A tyrosine sat in the middle of the site, on a target strand, with the binder paired along its backbone and gathered around its ring. It belonged to an AbrB family transcriptional regulator from the Parcubacteria group.

The target sequence, possibly a single domain, was: MKPKPFGQHTLYGSTTVGARGQVVIPIKARRDLKLKAGEEMLVAGAHGRFLMIMKISEMKGIMEELAERISEFKKLASTAKK

The starting design, an 85-residue minibinder, was: SEEDDEETTLEVYSTKVGGVPILILIRKEDVTEESLRELRELLDELDEELREIVGEDGDNEEAVYRAAQIVLARFFIKAVLSENQ

Structure prediction before any mutation:
Amino acid sequence: MKPKPFGQHTLYGSTTVGARGQVVIPIKARRDLKLKAGEEMLVAGAHGRFLMIMKISEMKGIMEELAERISEFKKLASTAKK
Amino acid sequence: SEEDDEETTLEVYSTKVGGVPILILIRKEDVTEESLRELRELLDELDEELREIVGEDGDNEEAVYRAAQIVLARFFIKAVLSENQ
């Protein structure tokens, strides 16, 4: 049994926070995520270090993936031998 | 005193969770060798907490929510570490 690797990671570069807290999502990221003007995004903070931005319309898919990962960890925790 | 005059630069990463891309933004100064070591330590701490949560019996909604937060945080930390080795 071997854990599956996580998905592909991409570094899109950097963006500067504007005076009113604006951030410009880099063009390559907007293209890859298919973001259009007016798209509703969820913005959440994590661990005081990360901002997470995602399409609200895709939240259900993320929650389904997380539920699968929790199930995998539950199996690992119950079979731990050391 | 220092306030809004200094620009904050964020590094923009992505990772995929179930095929769904998520953008992760982190301050550029938080991507240093010391900070990356701290992220590795945080990853270990999160793994330990996750094992405690999922090792308990029952269908506690609060525990499931916390576990989901931890799994998501692990995706973010791994993405940053992967791009900065």

The binder's two strands paired with target strands, while its two helices covered neighbouring, largely hydrophobic surfaces. All structures and binding outcomes were computational estimates, and none was measured.

Step 1 combined p.Val12Ile, p.Val20Arg and p.Ala67Trp in the binder. On the strands, Val12 had touched target Tyr12, Thr15 and Pro26, and Val20 target Glu58 and Ile62; helical Ala67 had met target Ile70. The variant ranked worse and could not be placed reliably. Crowding by the larger side chains was one possible cause.

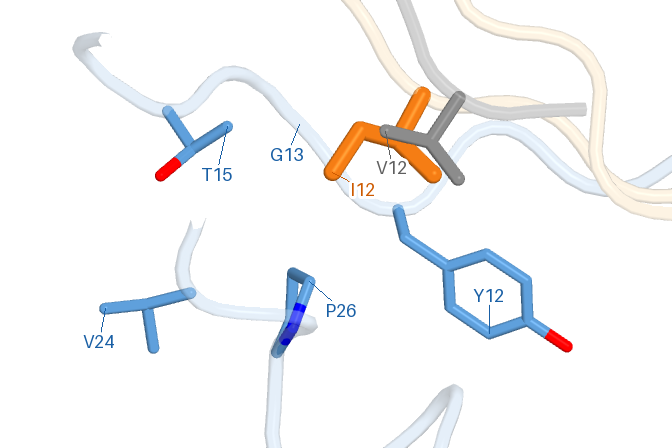
Binder p.Val12Ile near target Tyr12, Thr15 and Pro26, with the old side chain gray, the new orange and target residues blue. The close-ups each come from a single predicted structure, whose polar contacts are dashed; some don't hold up in repeat predictions, and the text doesn't count them.

Step 2 paired p.Ser35Asp, in the first helix, with p.Gly58Trp, in a loop. The originals had grazed target Arg49 and Lys74, respectively. Predicted binding was weaker, and the pose uncertain. Perhaps the loop needed glycine's flexibility.

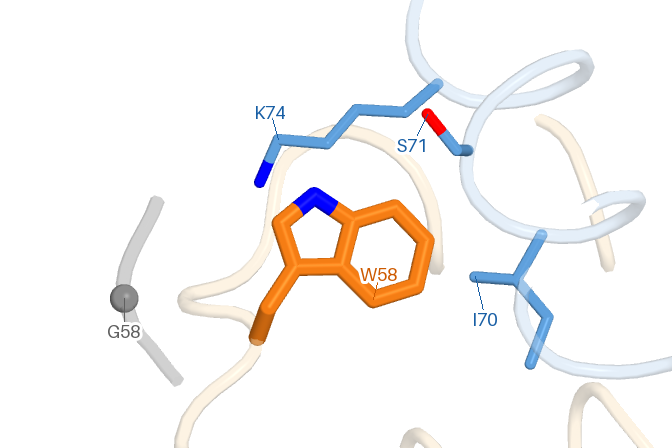
Binder p.Gly58Trp, overlaid on the earlier pose, near target Ile70, Ser71 and Lys74.

In step 3, p.Val12Ser changed the valine beside target Tyr12, and p.Val54Lys a first-helix valine against target Lys74. The pair was predicted to be harmful. No dependable pose emerged; lost hydrophobic packing or repulsion between lysines may have contributed.

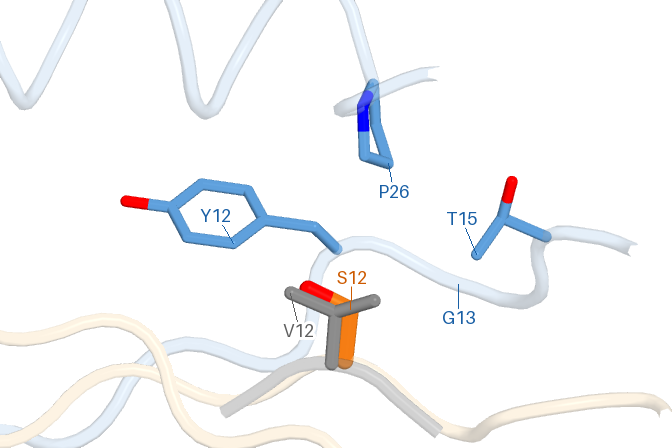
Binder p.Val12Ser with target Tyr12, Thr15 and Pro26.

Step 4 brought p.Ser35Gln, p.Leu46Thr and p.Arg74Met to the helices. Of the originals, only Ser35 had brushed the target, at Arg49. Predicted binding was much weaker, with no trustworthy pose. The old contacts did not explain so large a loss.

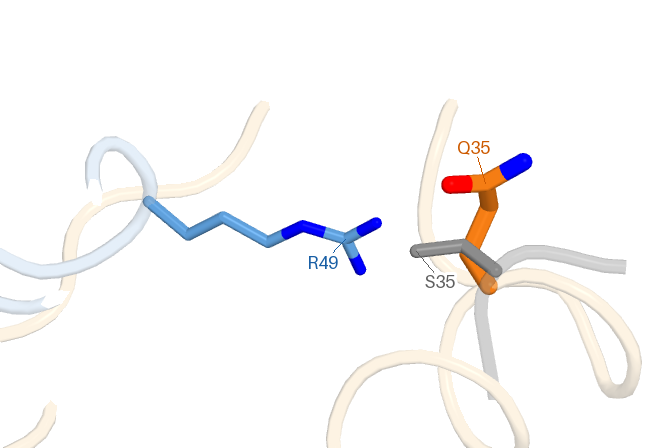
Binder p.Ser35Gln, overlaid on the earlier pose, beside target Arg49.

Step 5 altered the second helix with p.Ala68Met, p.Ala79Ile and p.Glu83Ala, where the old residues had met target Leu66, His9 and Leu11, respectively. The ranking hardly moved, so the start was kept. The binder shifted: Ile79 reached target Gly45, while Met68 and Ala83 lacked steady partners. Gains and losses elsewhere may have balanced.

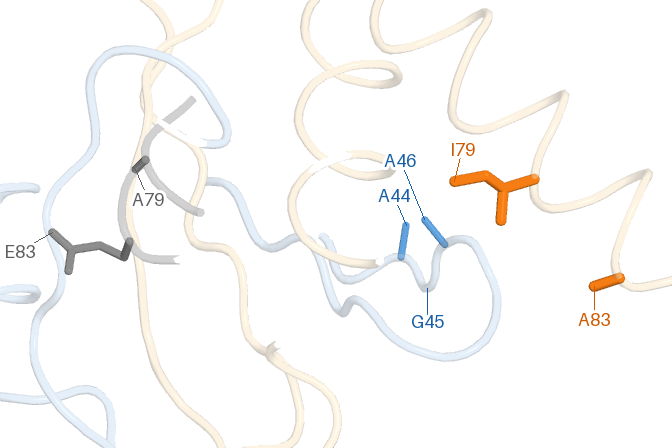
Binder p.Ala79Ile and p.Glu83Ala near target Ala44, Gly45 and Ala46, with the old binder overlaid on the new pose.

Step 6 joined p.Leu23Lys with p.Leu72Ile. Leu23, on the second strand, had nestled among target Tyr12, Ile25, Leu33 and Ile53, and helical Leu72 against target Leu66. This design ranked far worse and had no reliable placement. Burying a charge in that oily pocket was a plausible cost.

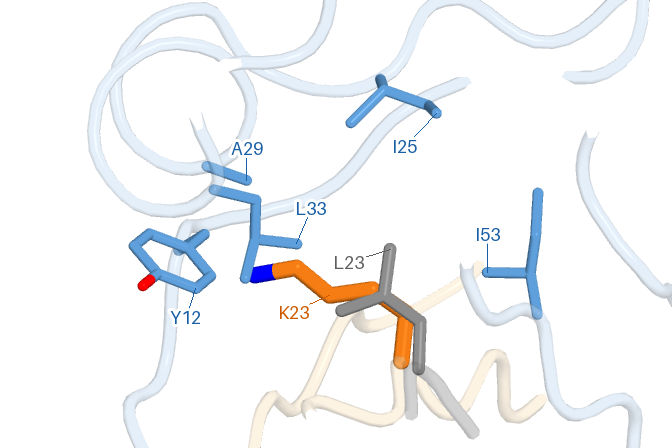
Binder p.Leu23Lys among target Tyr12, Ile25, Leu33 and Ile53.

In step 7, p.Ile26Arg and p.Glu83Gln replaced residues resting on target Phe50 and Leu11, respectively. Predicted binding weakened, leaving the pose unresolved. Arginine may have suited that hydrophobic strand position poorly.

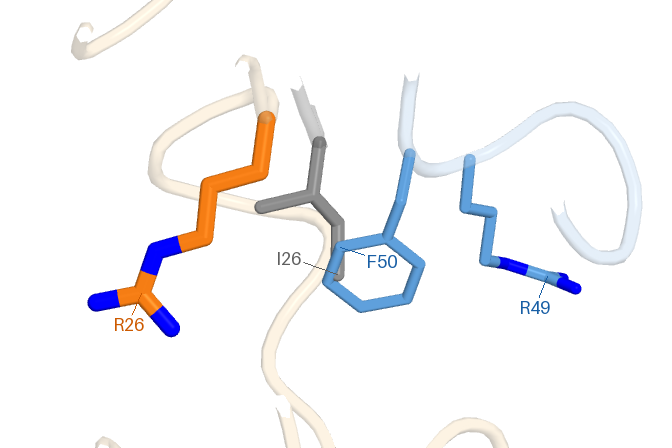
Binder p.Ile26Arg beside target Arg49 and Phe50.

Step 8 introduced p.Glu7Asn, p.Leu23Phe and p.Phe75Ile, at positions touching target Thr16, the Ile25 pocket and Phe6. Together they were predicted to be harmless, but were not retained. Phe23 kept the pocket contacts and added target Ala29 and Leu35, possibly offsetting the packing lost at the other two positions.

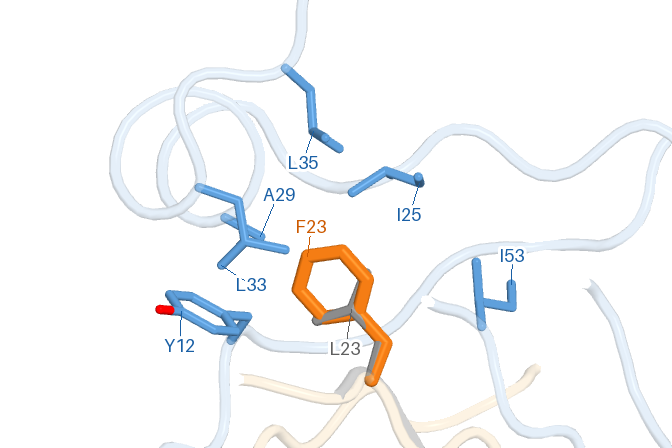
Binder p.Leu23Phe among target Ile25, Ala29, Leu33 and Leu35.

Step 9 put p.Leu23Trp in the same pocket, alongside p.Ser35Glu near target Arg49 and p.Val71Leu, where valine had skimmed target Leu66 and Ile70. The set was predicted to be very harmful. Without a credible pose, overfilling by tryptophan remained a guess.

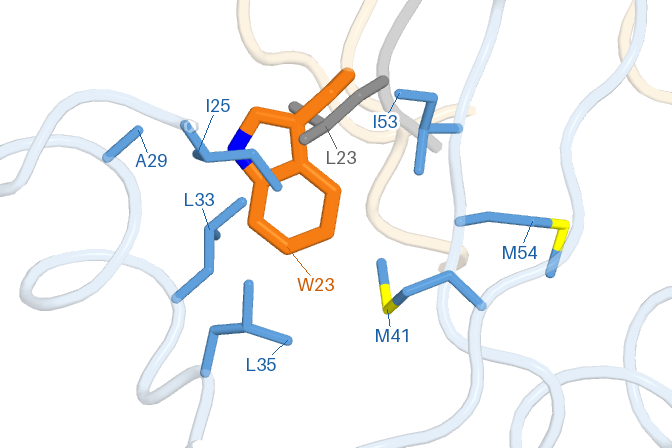
Binder p.Leu23Trp among target Ile25, Leu33, Met41 and Ile53.

Step 10 changed the pocket leucine alone, with p.Leu23Val. It ranked worse. Val23 kept its backbone hydrogen bond and packing with target Ile53 but lost target Tyr12, Ile25 and Leu33, suggesting that valine was too short.

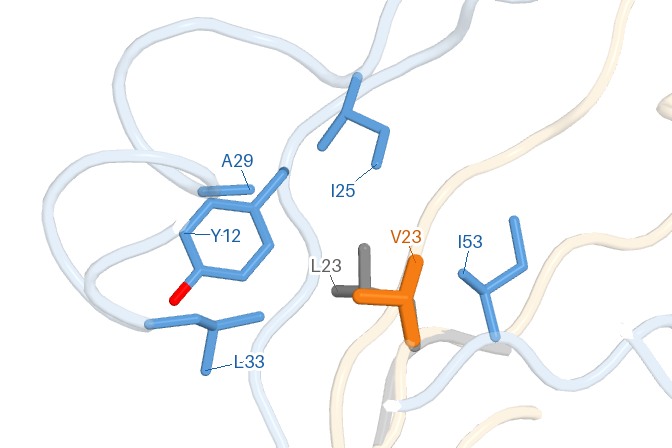
Binder p.Leu23Val among target Tyr12, Ile25, Leu33 and Ile53.

Step 11 made p.Ser82Glu near the end of the second helix, where serine had only just reached target His9. Predicted binding was stronger, and this became the best design so far. Glu82 lay against that histidine and hydrogen-bonded to it, although binder Leu23 lost target Tyr12. The longer side chain probably brought an acceptor within reach of the ring.

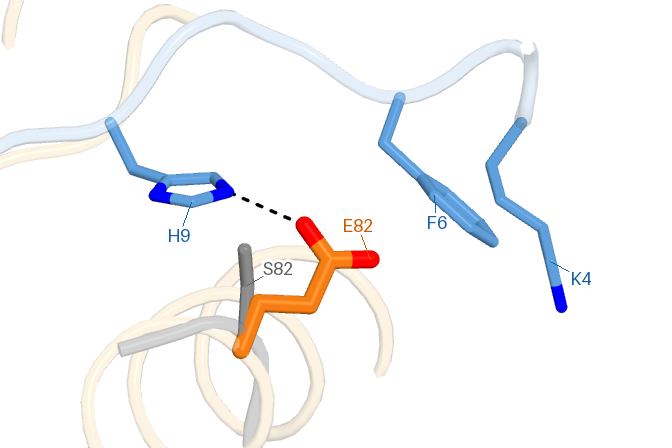
Binder p.Ser82Glu near target Lys4, Phe6 and His9.

On that background, step 12 combined p.Tyr13Gln, whose first-strand tyrosine had leaned on target Leu11, with p.Glu82Ile, at the contact with target His9. The result ranked far worse. Gln13 now hydrogen-bonded to the histidine, and Ile82 met target Pro5 and Phe6. These contacts apparently could not replace the aromatic packing, the glutamate's bond, or both.

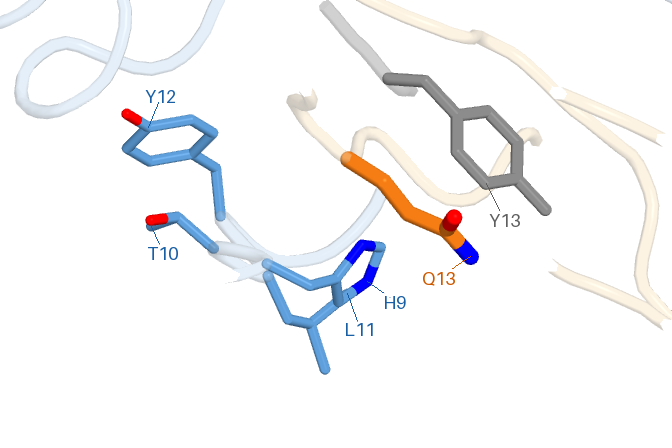
Binder p.Tyr13Gln beside target His9, Thr10 and Leu11.

Step 13 was p.Glu11His, at a first-strand position in light contact with target Leu11, Gly13 and Ser14. Predicted binding became much weaker. His11 still grazed the latter two, but binder Lys16 lost its backbone hydrogen bond to target Gln8, and binder Glu83 left target Leu11. The damage may therefore have been indirect.

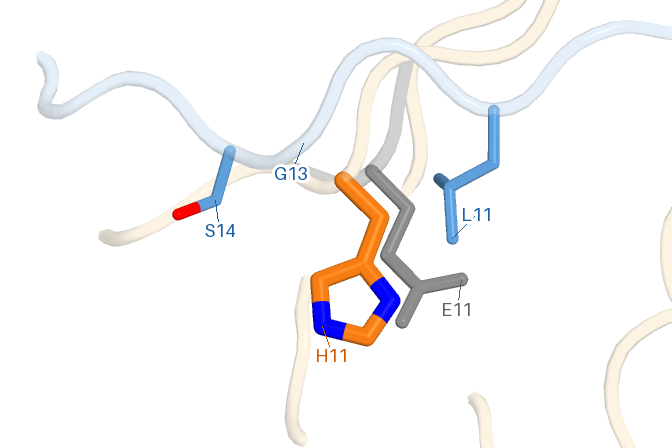
Binder p.Glu11His beside target Leu11, Gly13 and Ser14.

Step 14 coupled p.Asn60Ser, at a loop position without steady target contact, with p.Phe76Ala, whose ring had extended from the second helix to target Phe50 and Met52. The pair was predicted to be helpful and was carried forward. Ala76 kept both partners, and binder Phe75 gained target Leu66. Less bulk may have let the helix settle, though neither substitution was tested alone.

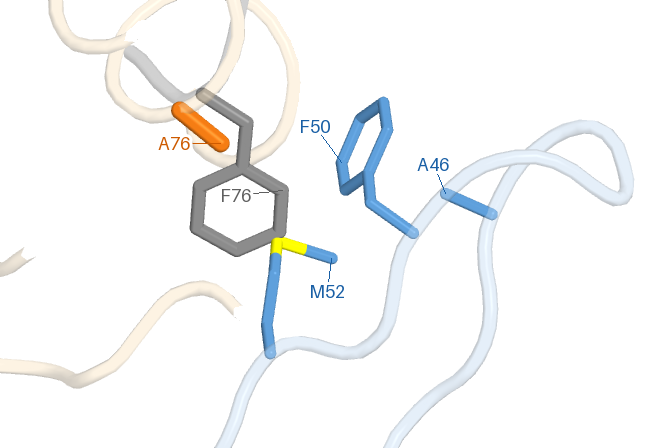
Binder p.Phe76Ala near target Ala46, Phe50 and Met52.

Step 15 comprised p.Val31Thr in a loop and p.Ser35Gly and p.Tyr65Phe in the helices. Only Ser35 had made even a glancing contact, with target Arg49. The variant ranked better, becoming the best design so far. None of the new residues engaged the target steadily, so the contacts left the gain unexplained.

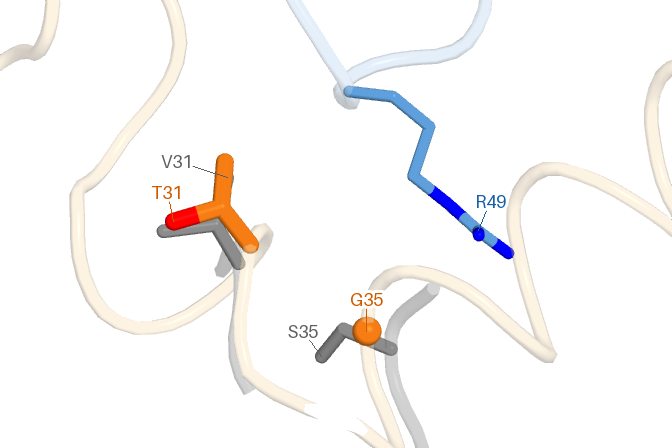
Binder p.Ser35Gly and p.Val31Thr with target Arg49.

In step 16, p.Pro21Tyr replaced a second-strand proline against target Leu33, and p.Leu72Tyr a leucine among target Met52, Met54 and Leu66. Predicted binding was weaker. Both tyrosines kept those partners, so the cause was unclear, though a bulky, hydroxyl-bearing ring may have fitted such surroundings less well.

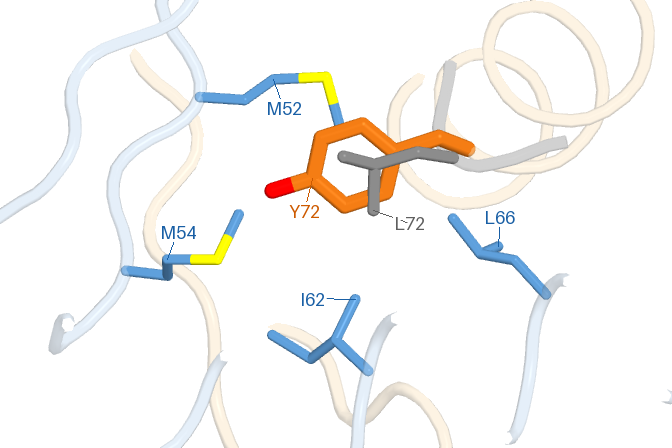
Binder p.Leu72Tyr among target Met52, Met54, Ile62 and Leu66.

Step 17 made p.Arg51Ile in the first helix, where arginine had brushed target Phe73. It was predicted to be harmless but was not kept. Ile51 found no lasting partner, consistent with a peripheral position.

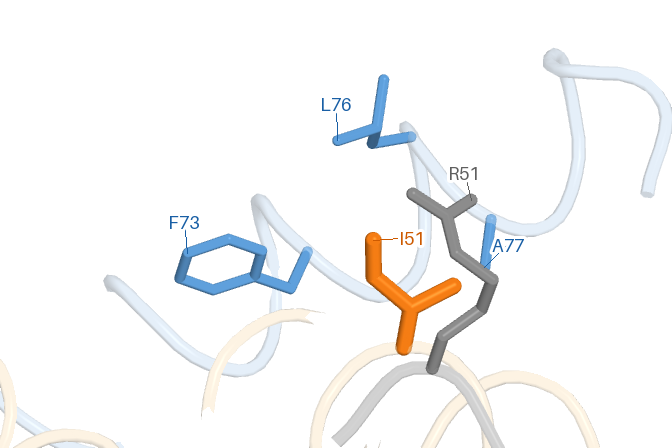
Binder p.Arg51Ile near target Phe73, Leu76 and Ala77.

Step 18 revisited p.Val12Ile, beside target Tyr12, with p.Leu50Val and p.Glu83Ala. Leu50 had touched target Phe73, and Glu83 had hydrogen-bonded to target His9. The ranking was essentially unchanged, and the best design so far stood. Ile12 and Val50 preserved their contacts, while Ala83 lost the bond. This hinted that Arg20 or Trp67 had caused the trouble in step 1, although the backgrounds differed.

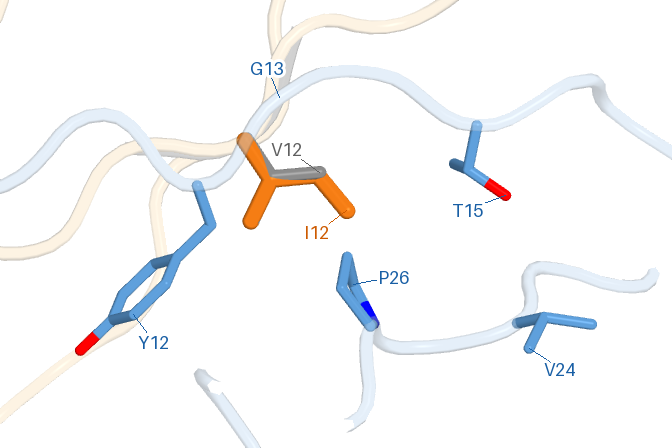
Binder p.Val12Ile with target Tyr12, Gly13, Thr15 and Pro26.

The overall best design came from step 15: SEEDDEETTLEVYSTKVGGVPILILIRKEDTTEEGLRELRELLDELDEELREIVGEDGDSEEAVFRAAQIVLARFAIKAVLEENQ

It carried p.Val31Thr, p.Ser35Gly, p.Asn60Ser, p.Tyr65Phe, p.Phe76Ala and p.Ser82Glu, ranked far better than the start, and had a confidently predicted interface.

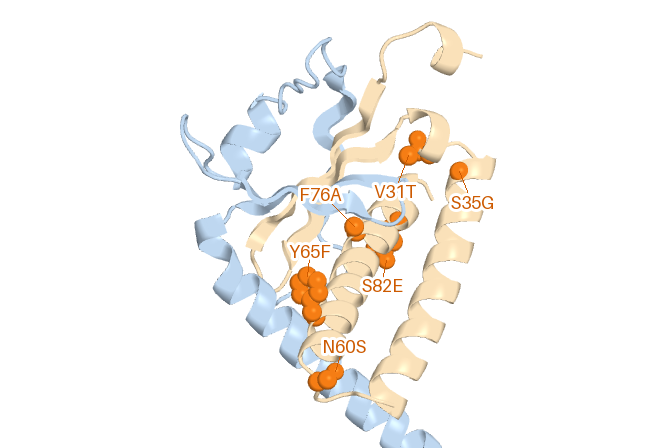
The final complex, with the target pale blue, the binder pale orange and side chains differing from the start as orange spheres.

What the predictions favored was paired strands supported by well-sized hydrophobic side chains. Binder positions 8, 10, 12 and 14 made backbone hydrogen bonds along the target's Thr10 to Val17 stretch, and positions 23 and 25 did so with target Ile53 and Leu51. Binder position 23 suited leucine, with phenylalanine tolerated in combination. Isoleucine at 26, leucine at 72 and a small alanine at 76 served the hydrophobic surface around target Phe50, Met52 and Leu66. The one gain traced to a single substitution came from glutamate at 82, a hydrogen-bond partner for target His9.

The predictions disfavored valine at binder position 23 and histidine in place of Glu11. Less certainly, because those substitutions came in groups, they also argued against positive charges at hydrophobic contacts such as 23 and 26, against giving up Tyr13 and Glu82 together, and against tryptophan or tyrosine where smaller side chains already fitted.